User: What is the target, and where does the antibody sit on it?

Target: MRHYEIVLLVHPDQSEQVPAMLERYKTLVTAANGKVHRVEDWGRFQLAYMINKLAKAHYLCLNIECSKETLAEIETGFRFNDAVLRHLTVKRDKAETGPSAVMKRVEKEEARKSSQQETAA

Starting antibody Fv: VH: QVQLVQSGAEVKKPGASVKVSCKASGYTFPFEFAHWVRQAPGQGLEWMGYIDVHYGDTKYNEKFKGKATMTSDTSASTAYMELSSLRSDDTAVYYCARLSLMKILPPYWGQGTTVTVSS VL: DIVMTQSPSTLSASVGDRVTITCKASQSVGRNLAWYQQKPGKAPKLLISDASSLQSGVPSRFSGSGSGTEFTLTISSLQPDDFATYFCQQENNDQWTFGQGTKLEIK

Predicted starting complex, target first:
Amino acid sequence: MRHYEIVLLVHPDQSEQVPAMLERYKTLVTAANGKVHRVEDWGRFQLAYMINKLAKAHYLCLNIECSKETLAEIETGFRFNDAVLRHLTVKRDKAETGPSAVMKRVEKEEARKSSQQETAA
Amino acid sequence: QVQLVQSGAEVKKPGASVKVSCKASGYTFPFEFAHWVRQAPGQGLEWMGYIDVHYGDTKYNEKFKGKATMTSDTSASTAYMELSSLRSDDTAVYYCARLSLMKILPPYWGQGTTVTVSS
Amino acid sequence: DIVMTQSPSTLSASVGDRVTITCKASQSVGRNLAWYQQKPGKAPKLLISDASSLQSGVPSRFSGSGSGTEFTLTISSLQPDDFATYFCQQENNDQWTFGQGTKLEIK
Repeated sequence: MRHYEIVLLVHPDQSEQVPAMLERYKTLVTAANGKVHRVEDWGRFQLAYMINKLAKAHYLCLNIECSKETLAEIETGFRFNDAVLRHLTVKRDKAETGPSAVMKRVEKEEARKSSQQETAA
Repeated sequence: QVQLVQSGAEVKKPGASVKVSCKASGYTFPFEFAHWVRQAPGQGLEWMGYIDVHYGDTKYNEKFKGKATMTSDTSASTAYMELSSLRSDDTAVYYCARLSLMKILPPYWGQGTTVTVSS
Repeated sequence: DIVMTQSPSTLSASVGDRVTITCKASQSVGRNLAWYQQKPGKAPKLLISDASSLQSGVPSRFSGSGSGTEFTLTISSLQPDDFATYFCQQENNDQWTFGQGTKLEIK
């Protein structure tokens, strides 16, 4: 069992499917006696470069503990899912359970936008 | 905060090669791209190309095809650039800059690696 | 390929002066233009992205404007810390192109 961090880019029109996608990946991990340590939904964001003619993507971050074989099965699922644009998998030394630096930045930006909307209104 | 650390300065003779590294830390930023930029003494910034660290896809400035070879080690979040057949006009500071596809994340620059080529 | 041309190449100015640096692209880059500051022996520092968006921690005396093919970096009241070389950079595609730089020197 190894610790992995997976960043997923999901097609922006598939944001409503994200909860179902996450549940499927969690089930793959737990059914193989792995653990899901953290799941973060970063939301839809502008891309620095267009991919597949898309200017935005829905970002997710999963921190899991599973075997190499389970990881390979999960990644195969990404390749056959048209809603998954890209993924980045990084091996980690330990379980990640607290909010990521990216999640903290996302939350700060959302709070700033909400404050600006209230002030302008 | 993300930190980029590049390998130390190198002094090489003409005809040798050098491999510069660029390691990202300060997880959990997705740093899909490593761009390489050189700066000869007293000169401006010159883009050399990029590598997608996760997929290994590369794009080179035509000027550096055959001179530079970009590779990555995804598990270490490290990008590499090897320069071959060094000449004195390859003397420069070589920067890596890491970029996420997530546009709200700023690009991050390494401190630079000085490569000096002299006989 | 997109060519970025900066003017002037060297600019002499005094503390308190208003300084303007121009960057021209050989074809439209929309608003996908960045400005960098570089001091001797240091990596470039991003000042402005998307033509006019000021980076966190950059003093408000820096401003950027323009779109398409012409862009301007302005320093409204020059401070001693601002003497450096400035580069524009286009990001309209996955290739980067830098202007040749503008060296801002103390008069």

Expert: The target is bS6, a protein of the bacterial small ribosomal subunit. The site spans a sheet, a neighbouring loop and a helical stretch. All structures and outcomes here are predictions, untested by experiment. Numbering is sequential along each chain rather than by an antibody scheme.

User: How do heavy-chain T28K, L101I and M102Y fare together?

Expert: They rank far lower than the start. Originally, heavy-chain Leu101 rests against target Tyr49, Ile51 and Arg86, and heavy-chain Met102 nestles among target Trp42, Phe45, Tyr59 and Val102. Branching or a rigid ring may fit poorly here, but the variant has no reliable placement to inspect.

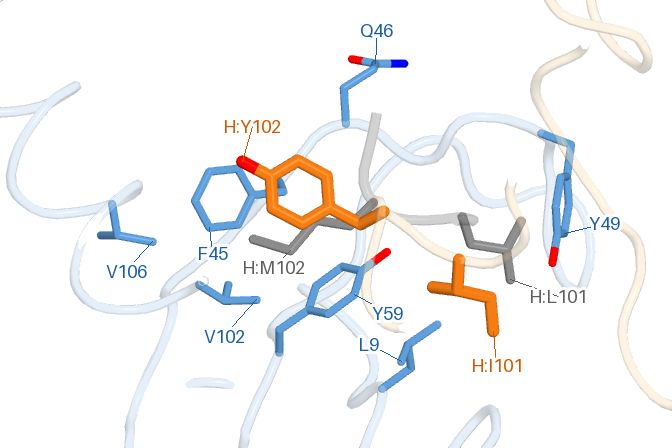
Heavy-chain M102Y and L101I near target Phe45, Tyr49 and Tyr59, with old side chains gray, new ones orange and target residues blue. Each close-up shows one of several predicted models, with close polar atoms joined by dashes; the description keeps to bonds found in a majority of the models.

User: What about heavy-chain T28D with light-chain N93R?

Expert: The ranking is about level. Both positions only graze the target beforehand and touch it even less afterwards, so the new charges probably matter little.

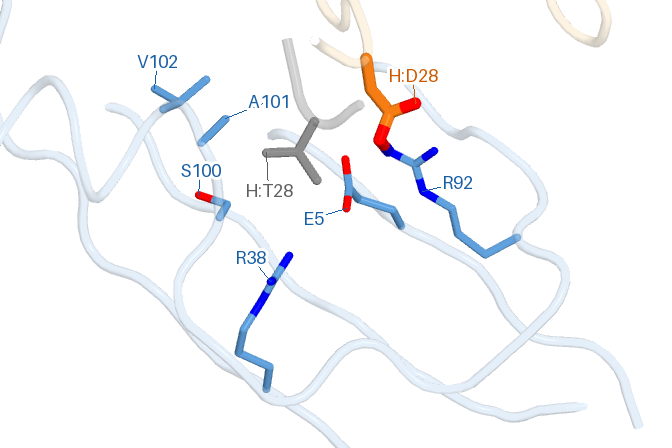
Heavy-chain T28D near target Glu5 and Arg92.

User: And heavy-chain F29D, Y55G and L101E?

Expert: This variant comes out far behind and cannot be placed confidently. The old side chains cover target Val102, Arg86, Tyr49 and Ile51. Replacing that packing with charges and a glycine plausibly undermines the interface.

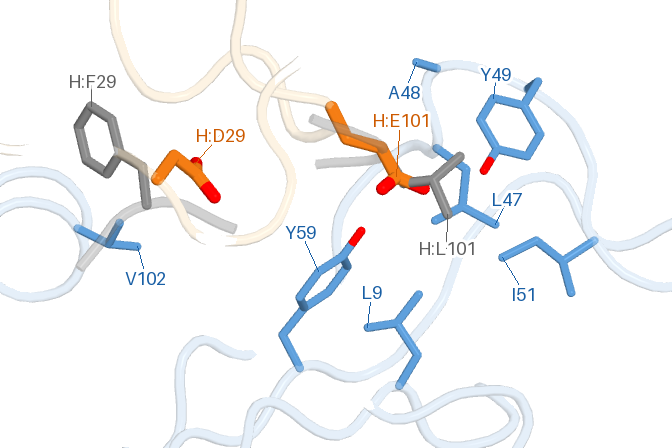
Heavy-chain L101E and F29D near target Ile51 and Val102.

User: Heavy-chain F33Y with H54N?

Expert: It roughly ties with the start. The tyrosine keeps the contact with target Tyr49 and adds a hydrogen bond to Arg86, while the asparagine still meets target Leu88. The extra bond brings no evident net gain.

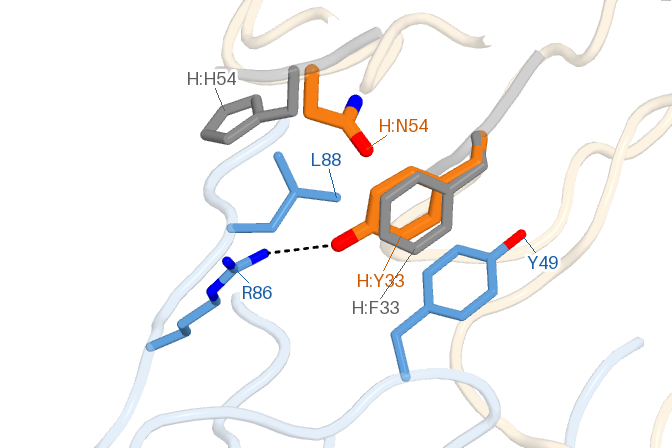
Heavy-chain F33Y and H54N near target Tyr49, Arg86 and Leu88, with the old binder overlaid on the new pose.

User: What happens with heavy-chain F29V and Y55F?

Expert: The rank hardly moves. Valine gives up packing on target Val102, and phenylalanine, lacking a hydroxyl, loses the hydrogen bond to the backbone of target His87. Heavy-chain Tyr27 now covers that Val102, perhaps compensating.

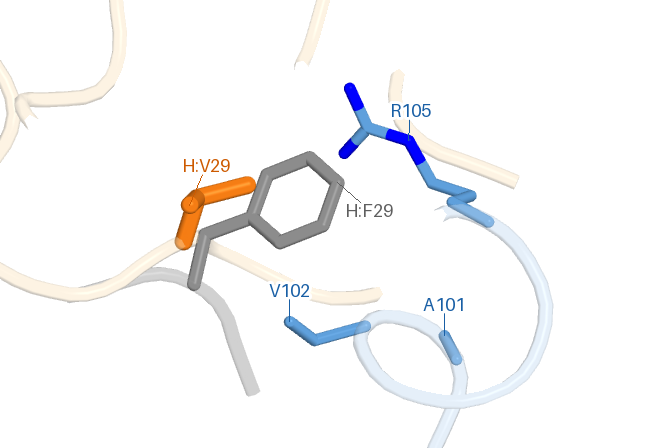
Heavy-chain F29V near target Val102 and Arg105.

User: And heavy-chain F29Y with L101F?

Expert: The pair ranks far lower, with no dependable pose. A ring may crowd the leucine's space beside target Tyr49 and Ile51, though the added hydroxyl near target Val102 could also contribute.

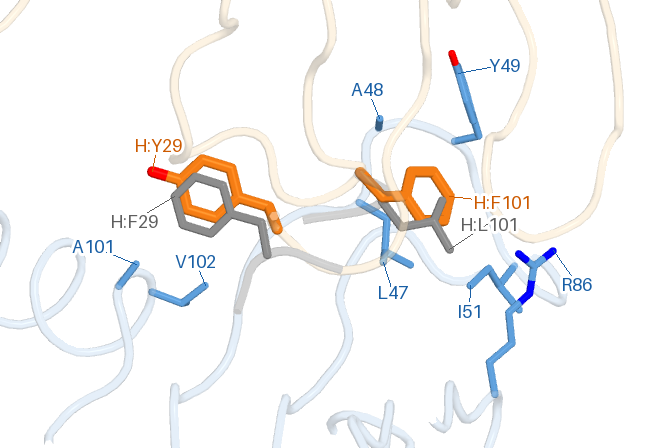
Heavy-chain L101F and F29Y near target Tyr49, Ile51 and Val102.

User: Heavy-chain Y27N with K103F?

Expert: It comes out far behind, and its placement is uncertain. Heavy-chain Tyr27 only skims the target, whereas heavy-chain Lys103 pairs its backbone with target Gln46 and lies against Gln46 and Ala48. That makes the lysine the likelier loss.

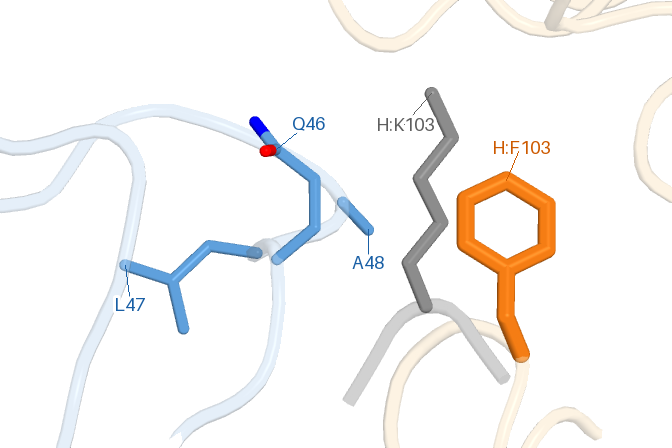
Heavy-chain K103F near target Gln46 and Ala48.

User: How about heavy-chain H54N with light-chain D94G?

Expert: This ranks alongside the start, which remains the running best. Asparagine again preserves the contact with target Leu88. Glycine loses most of the packing on target Tyr49, possibly offset by a new salt bridge between heavy-chain Asp57 and target Arg86.

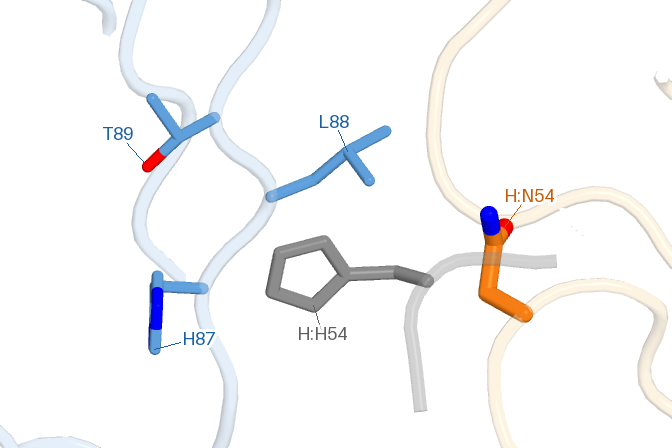
Heavy-chain H54N near target His87 and Leu88.

User: And heavy-chain D57E with light-chain S53Q?

Expert: The variant ranks higher and becomes the running best. Neither old residue touches the target steadily, and only the new glutamine brushes it, at Arg112 and Gln116. Heavy-chain Tyr27 and Phe29 gain packing on target Glu5, but the substituted residues' own contacts don't explain the gain.

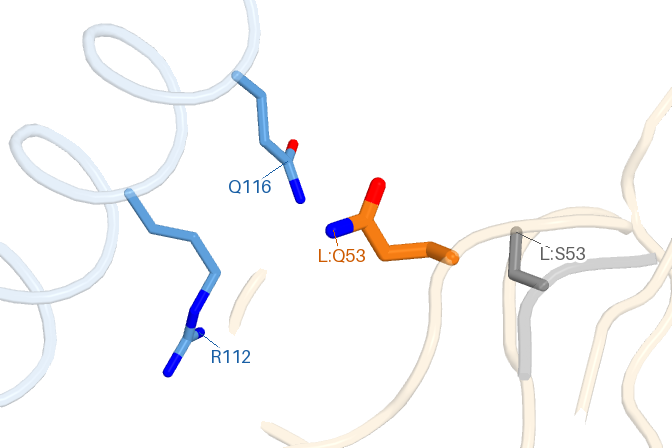
Light-chain S53Q near target Arg112 and Gln116.

User: From there, heavy-chain F33Y and D52E?

Expert: They come out ahead, and both carry forward. The ring stays against target Tyr49, while the glutamate loses the aspartate's salt bridge to target Arg86. The benefit may be indirect: heavy-chain Phe29 shifts onto target Val102 and Arg105, and heavy-chain Phe31 reaches target Leu9.

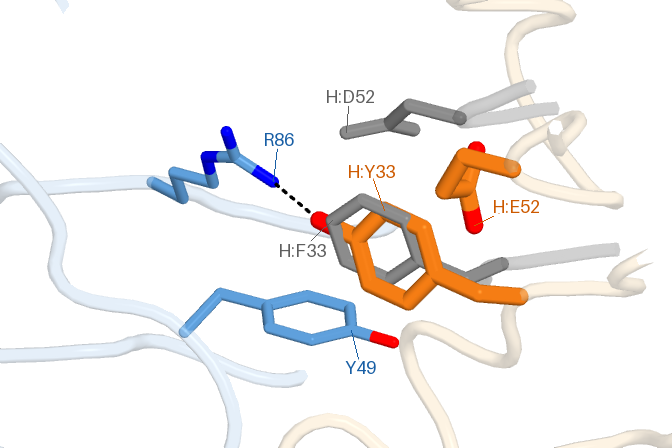
Heavy-chain F33Y and D52E near target Tyr49 and Arg86.

User: What about heavy-chain F31D with light-chain N93Y?

Expert: That ranks far lower than the running best. Heavy-chain Phe31 lies across target Leu9, Arg86, His87 and Leu88, whereas aspartate makes no lasting contact. Uncovering this partly hydrophobic patch probably outweighs the new tyrosine's packing on target Met50.

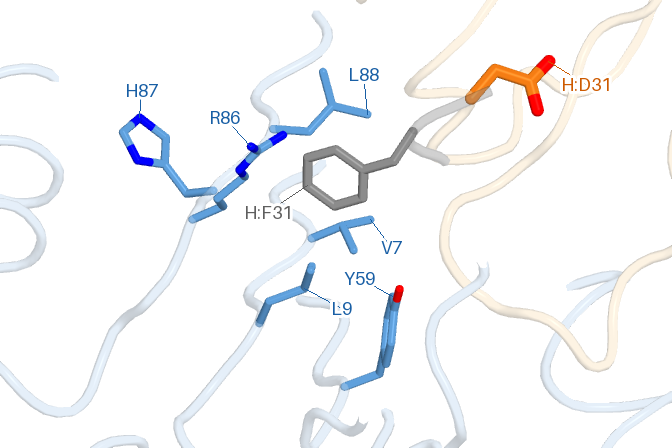
Heavy-chain F31D near target Leu9, Arg86 and Leu88.

User: Heavy-chain P30V with H35M?

Expert: The prediction puts it far behind. Valine keeps the proline's contact with target Val7 but trades Trp42 for Leu88, and methionine loses the histidine's hydrogen bond to target Tyr49. A looser loop, the missing bond or both could be responsible.

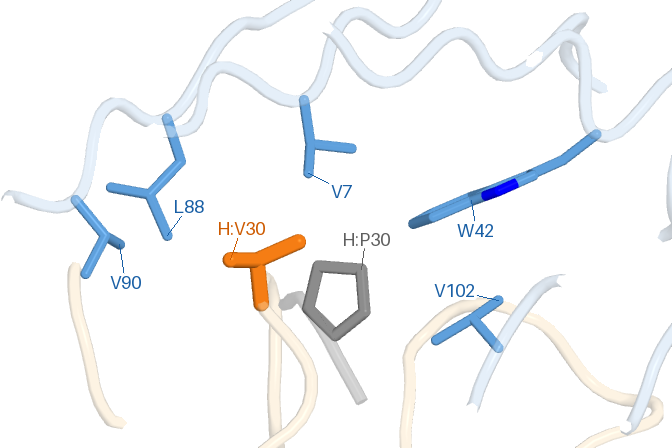
Heavy-chain P30V near target Val7, Trp42 and Leu88.

User: And heavy-chain Y27H with L101D?

Expert: It ranks lower. Histidine exchanges packing on target Ala101 for hydrogen bonds to target Glu5 and Arg92. Aspartate retains the backbone bond to target Ala48 but leaves Leu47, Tyr49 and Ile51 for Tyr59. A charge in such nonpolar surroundings may be costly.

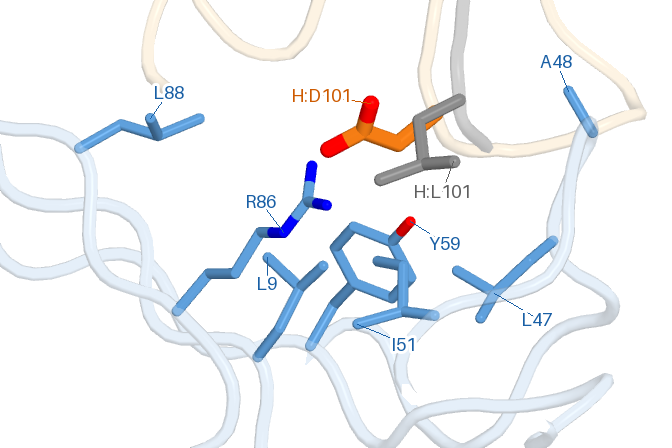
Heavy-chain L101D near target Leu47, Ile51 and Tyr59.

User: How do heavy-chain L101T and I104A fare with light-chain Q95R?

Expert: They come out ahead, giving a new running best. Threonine sheds the leucine's packing but keeps the backbone bond to target Ala48 and, without adding charge, hydrogen-bonds to target Tyr59. Alanine gives up the isoleucine's contacts with target Phe45, Arg105, Val106 and Glu109, and its backbone bonds to target Lys113. Heavy-chain Leu105 takes over packing on target Val106 and Glu109, perhaps because it has more room. The light-chain position stays out of steady contact, and no substitution can be credited alone.

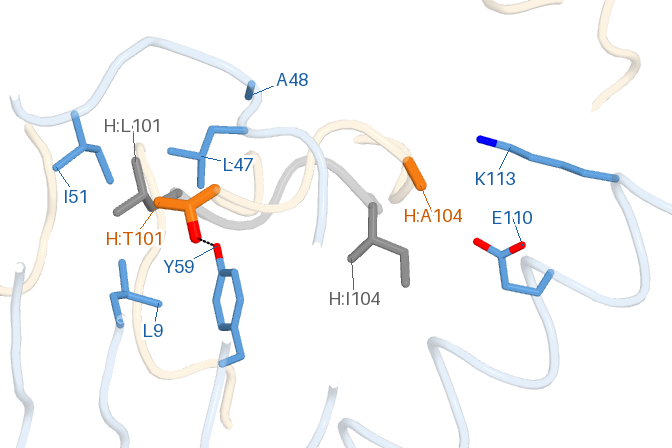
Heavy-chain L101T and I104A near target Ala48, Tyr59 and Lys113.

User: What about heavy-chain T101L with A104S?

Expert: This ranks far lower. Leucine recovers its packing but cannot hydrogen-bond to target Tyr59, and serine loses the backbone bond to target Lys113. Contacts with target Tyr49 and Arg105 also disappear elsewhere. Since leucine serves in earlier designs, its fit may depend on its neighbours, or serine may be the problem.

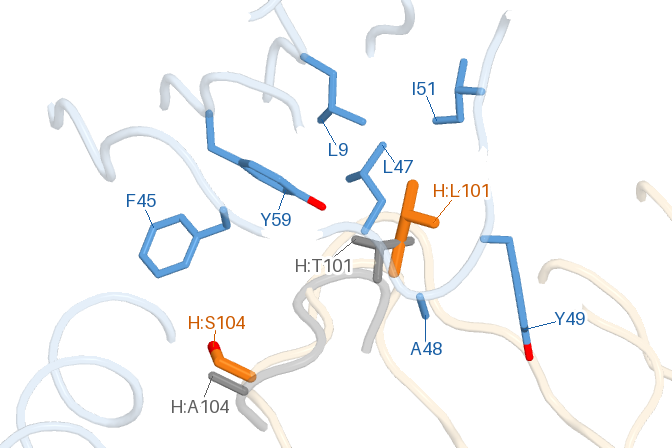
Heavy-chain T101L and A104S near target Phe45, Tyr49 and Tyr59.

User: Heavy-chain K103F with light-chain D94V?

Expert: It comes out far behind, without a trustworthy pose. In the running best, the lysine lies along target Gln46 and Ala48, and the aspartate meets target Tyr49. Both variants containing K103F behave alike, which casts suspicion on it without isolating it.

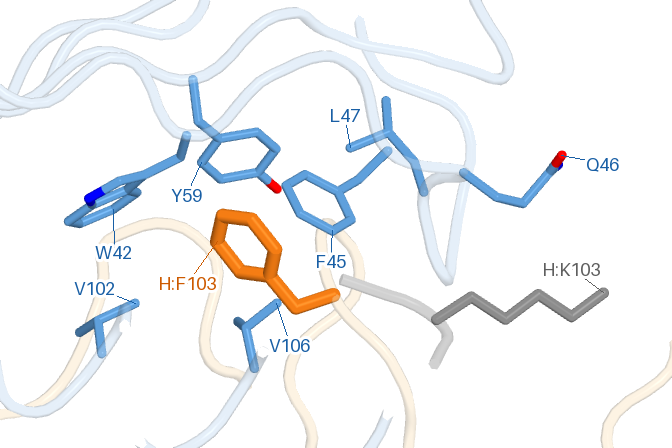
Heavy-chain K103F near target Phe45 and Gln46, with the variant overlaid on the earlier design's pose.

User: And heavy-chain P106Y with light-chain Q53E?

Expert: The pair ranks lower. Tyrosine keeps the contact with target Glu109 and bonds to Lys113, while glutamate turns a glancing contact into a salt bridge with target Arg112. However, the backbone bonds from heavy-chain Pro106 to target Arg105 and from heavy-chain Ala104 to target Lys113 vanish. They may matter more than the new side-chain contacts.

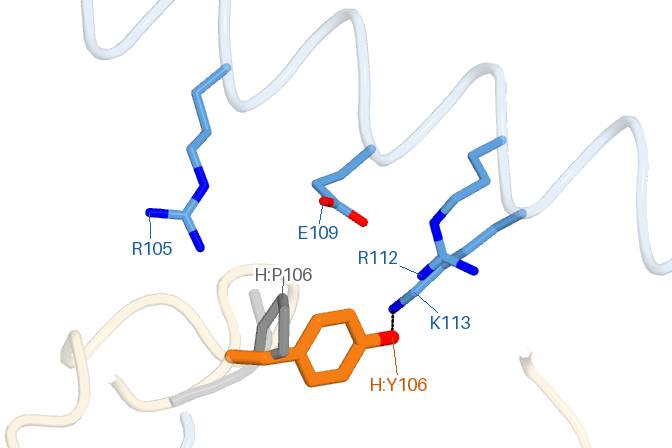
Heavy-chain P106Y near target Arg105, Glu109 and Lys113.

User: Which design is best overall?

Expert: The one carrying heavy-chain F33Y, D52E, D57E, L101T and I104A with light-chain S53Q and Q95R. It ranks far higher than the start, and its interface is predicted with confidence.

Final design: VH: QVQLVQSGAEVKKPGASVKVSCKASGYTFPFEYAHWVRQAPGQGLEWMGYIEVHYGETKYNEKFKGKATMTSDTSASTAYMELSSLRSDDTAVYYCARLSTMKALPPYWGQGTTVTVSS VL: DIVMTQSPSTLSASVGDRVTITCKASQSVGRNLAWYQQKPGKAPKLLISDASQLQSGVPSRFSGSGSGTEFTLTISSLQPDDFATYFCQQENNDRWTFGQGTKLEIK

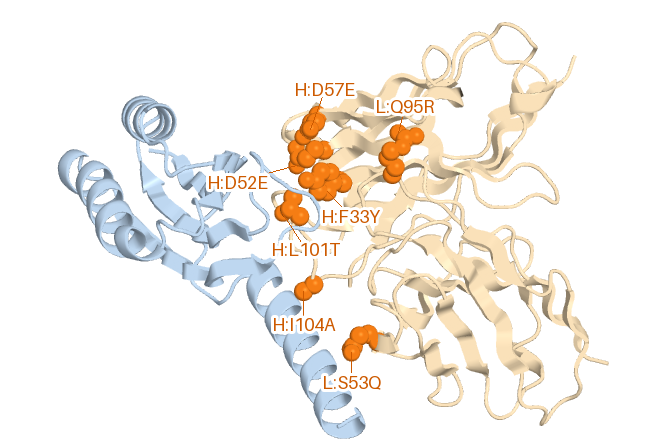
The whole final complex, with the target pale blue, the binder pale orange and side chains that differ from the start as orange spheres.

User: So what does this target want from a binder?

Expert: The predictions favor nonpolar cover for its sheet: heavy-chain Pro30 and Phe31 over target Val7, Leu9 and Leu88, and flexible heavy-chain Met102 against target Phe45 and Tyr59. Heavy-chain Tyr33 and His35 and light-chain Trp96 surround target Tyr49 with rings and hydrogen bonds, while acidic heavy-chain Glu57 pairs with target Arg86.

They also favor backbone hydrogen bonds from the third heavy-chain loop. Heavy-chain Thr101 and Lys103 pair with target Ala48 and Gln46, and compact heavy-chain Ala104 and Pro106 hold the helix, with heavy-chain Leu105 packing between them. Heavy-chain positions 28 and 54 appear more tolerant.

The predictions disfavor acids at heavy-chain 31 or 101, aromatic rings at heavy-chain 101 to 103 or 106, and replacing heavy-chain Pro30 and His35 together. Each warning rests on combined substitutions, so the blame on any one position is an inference.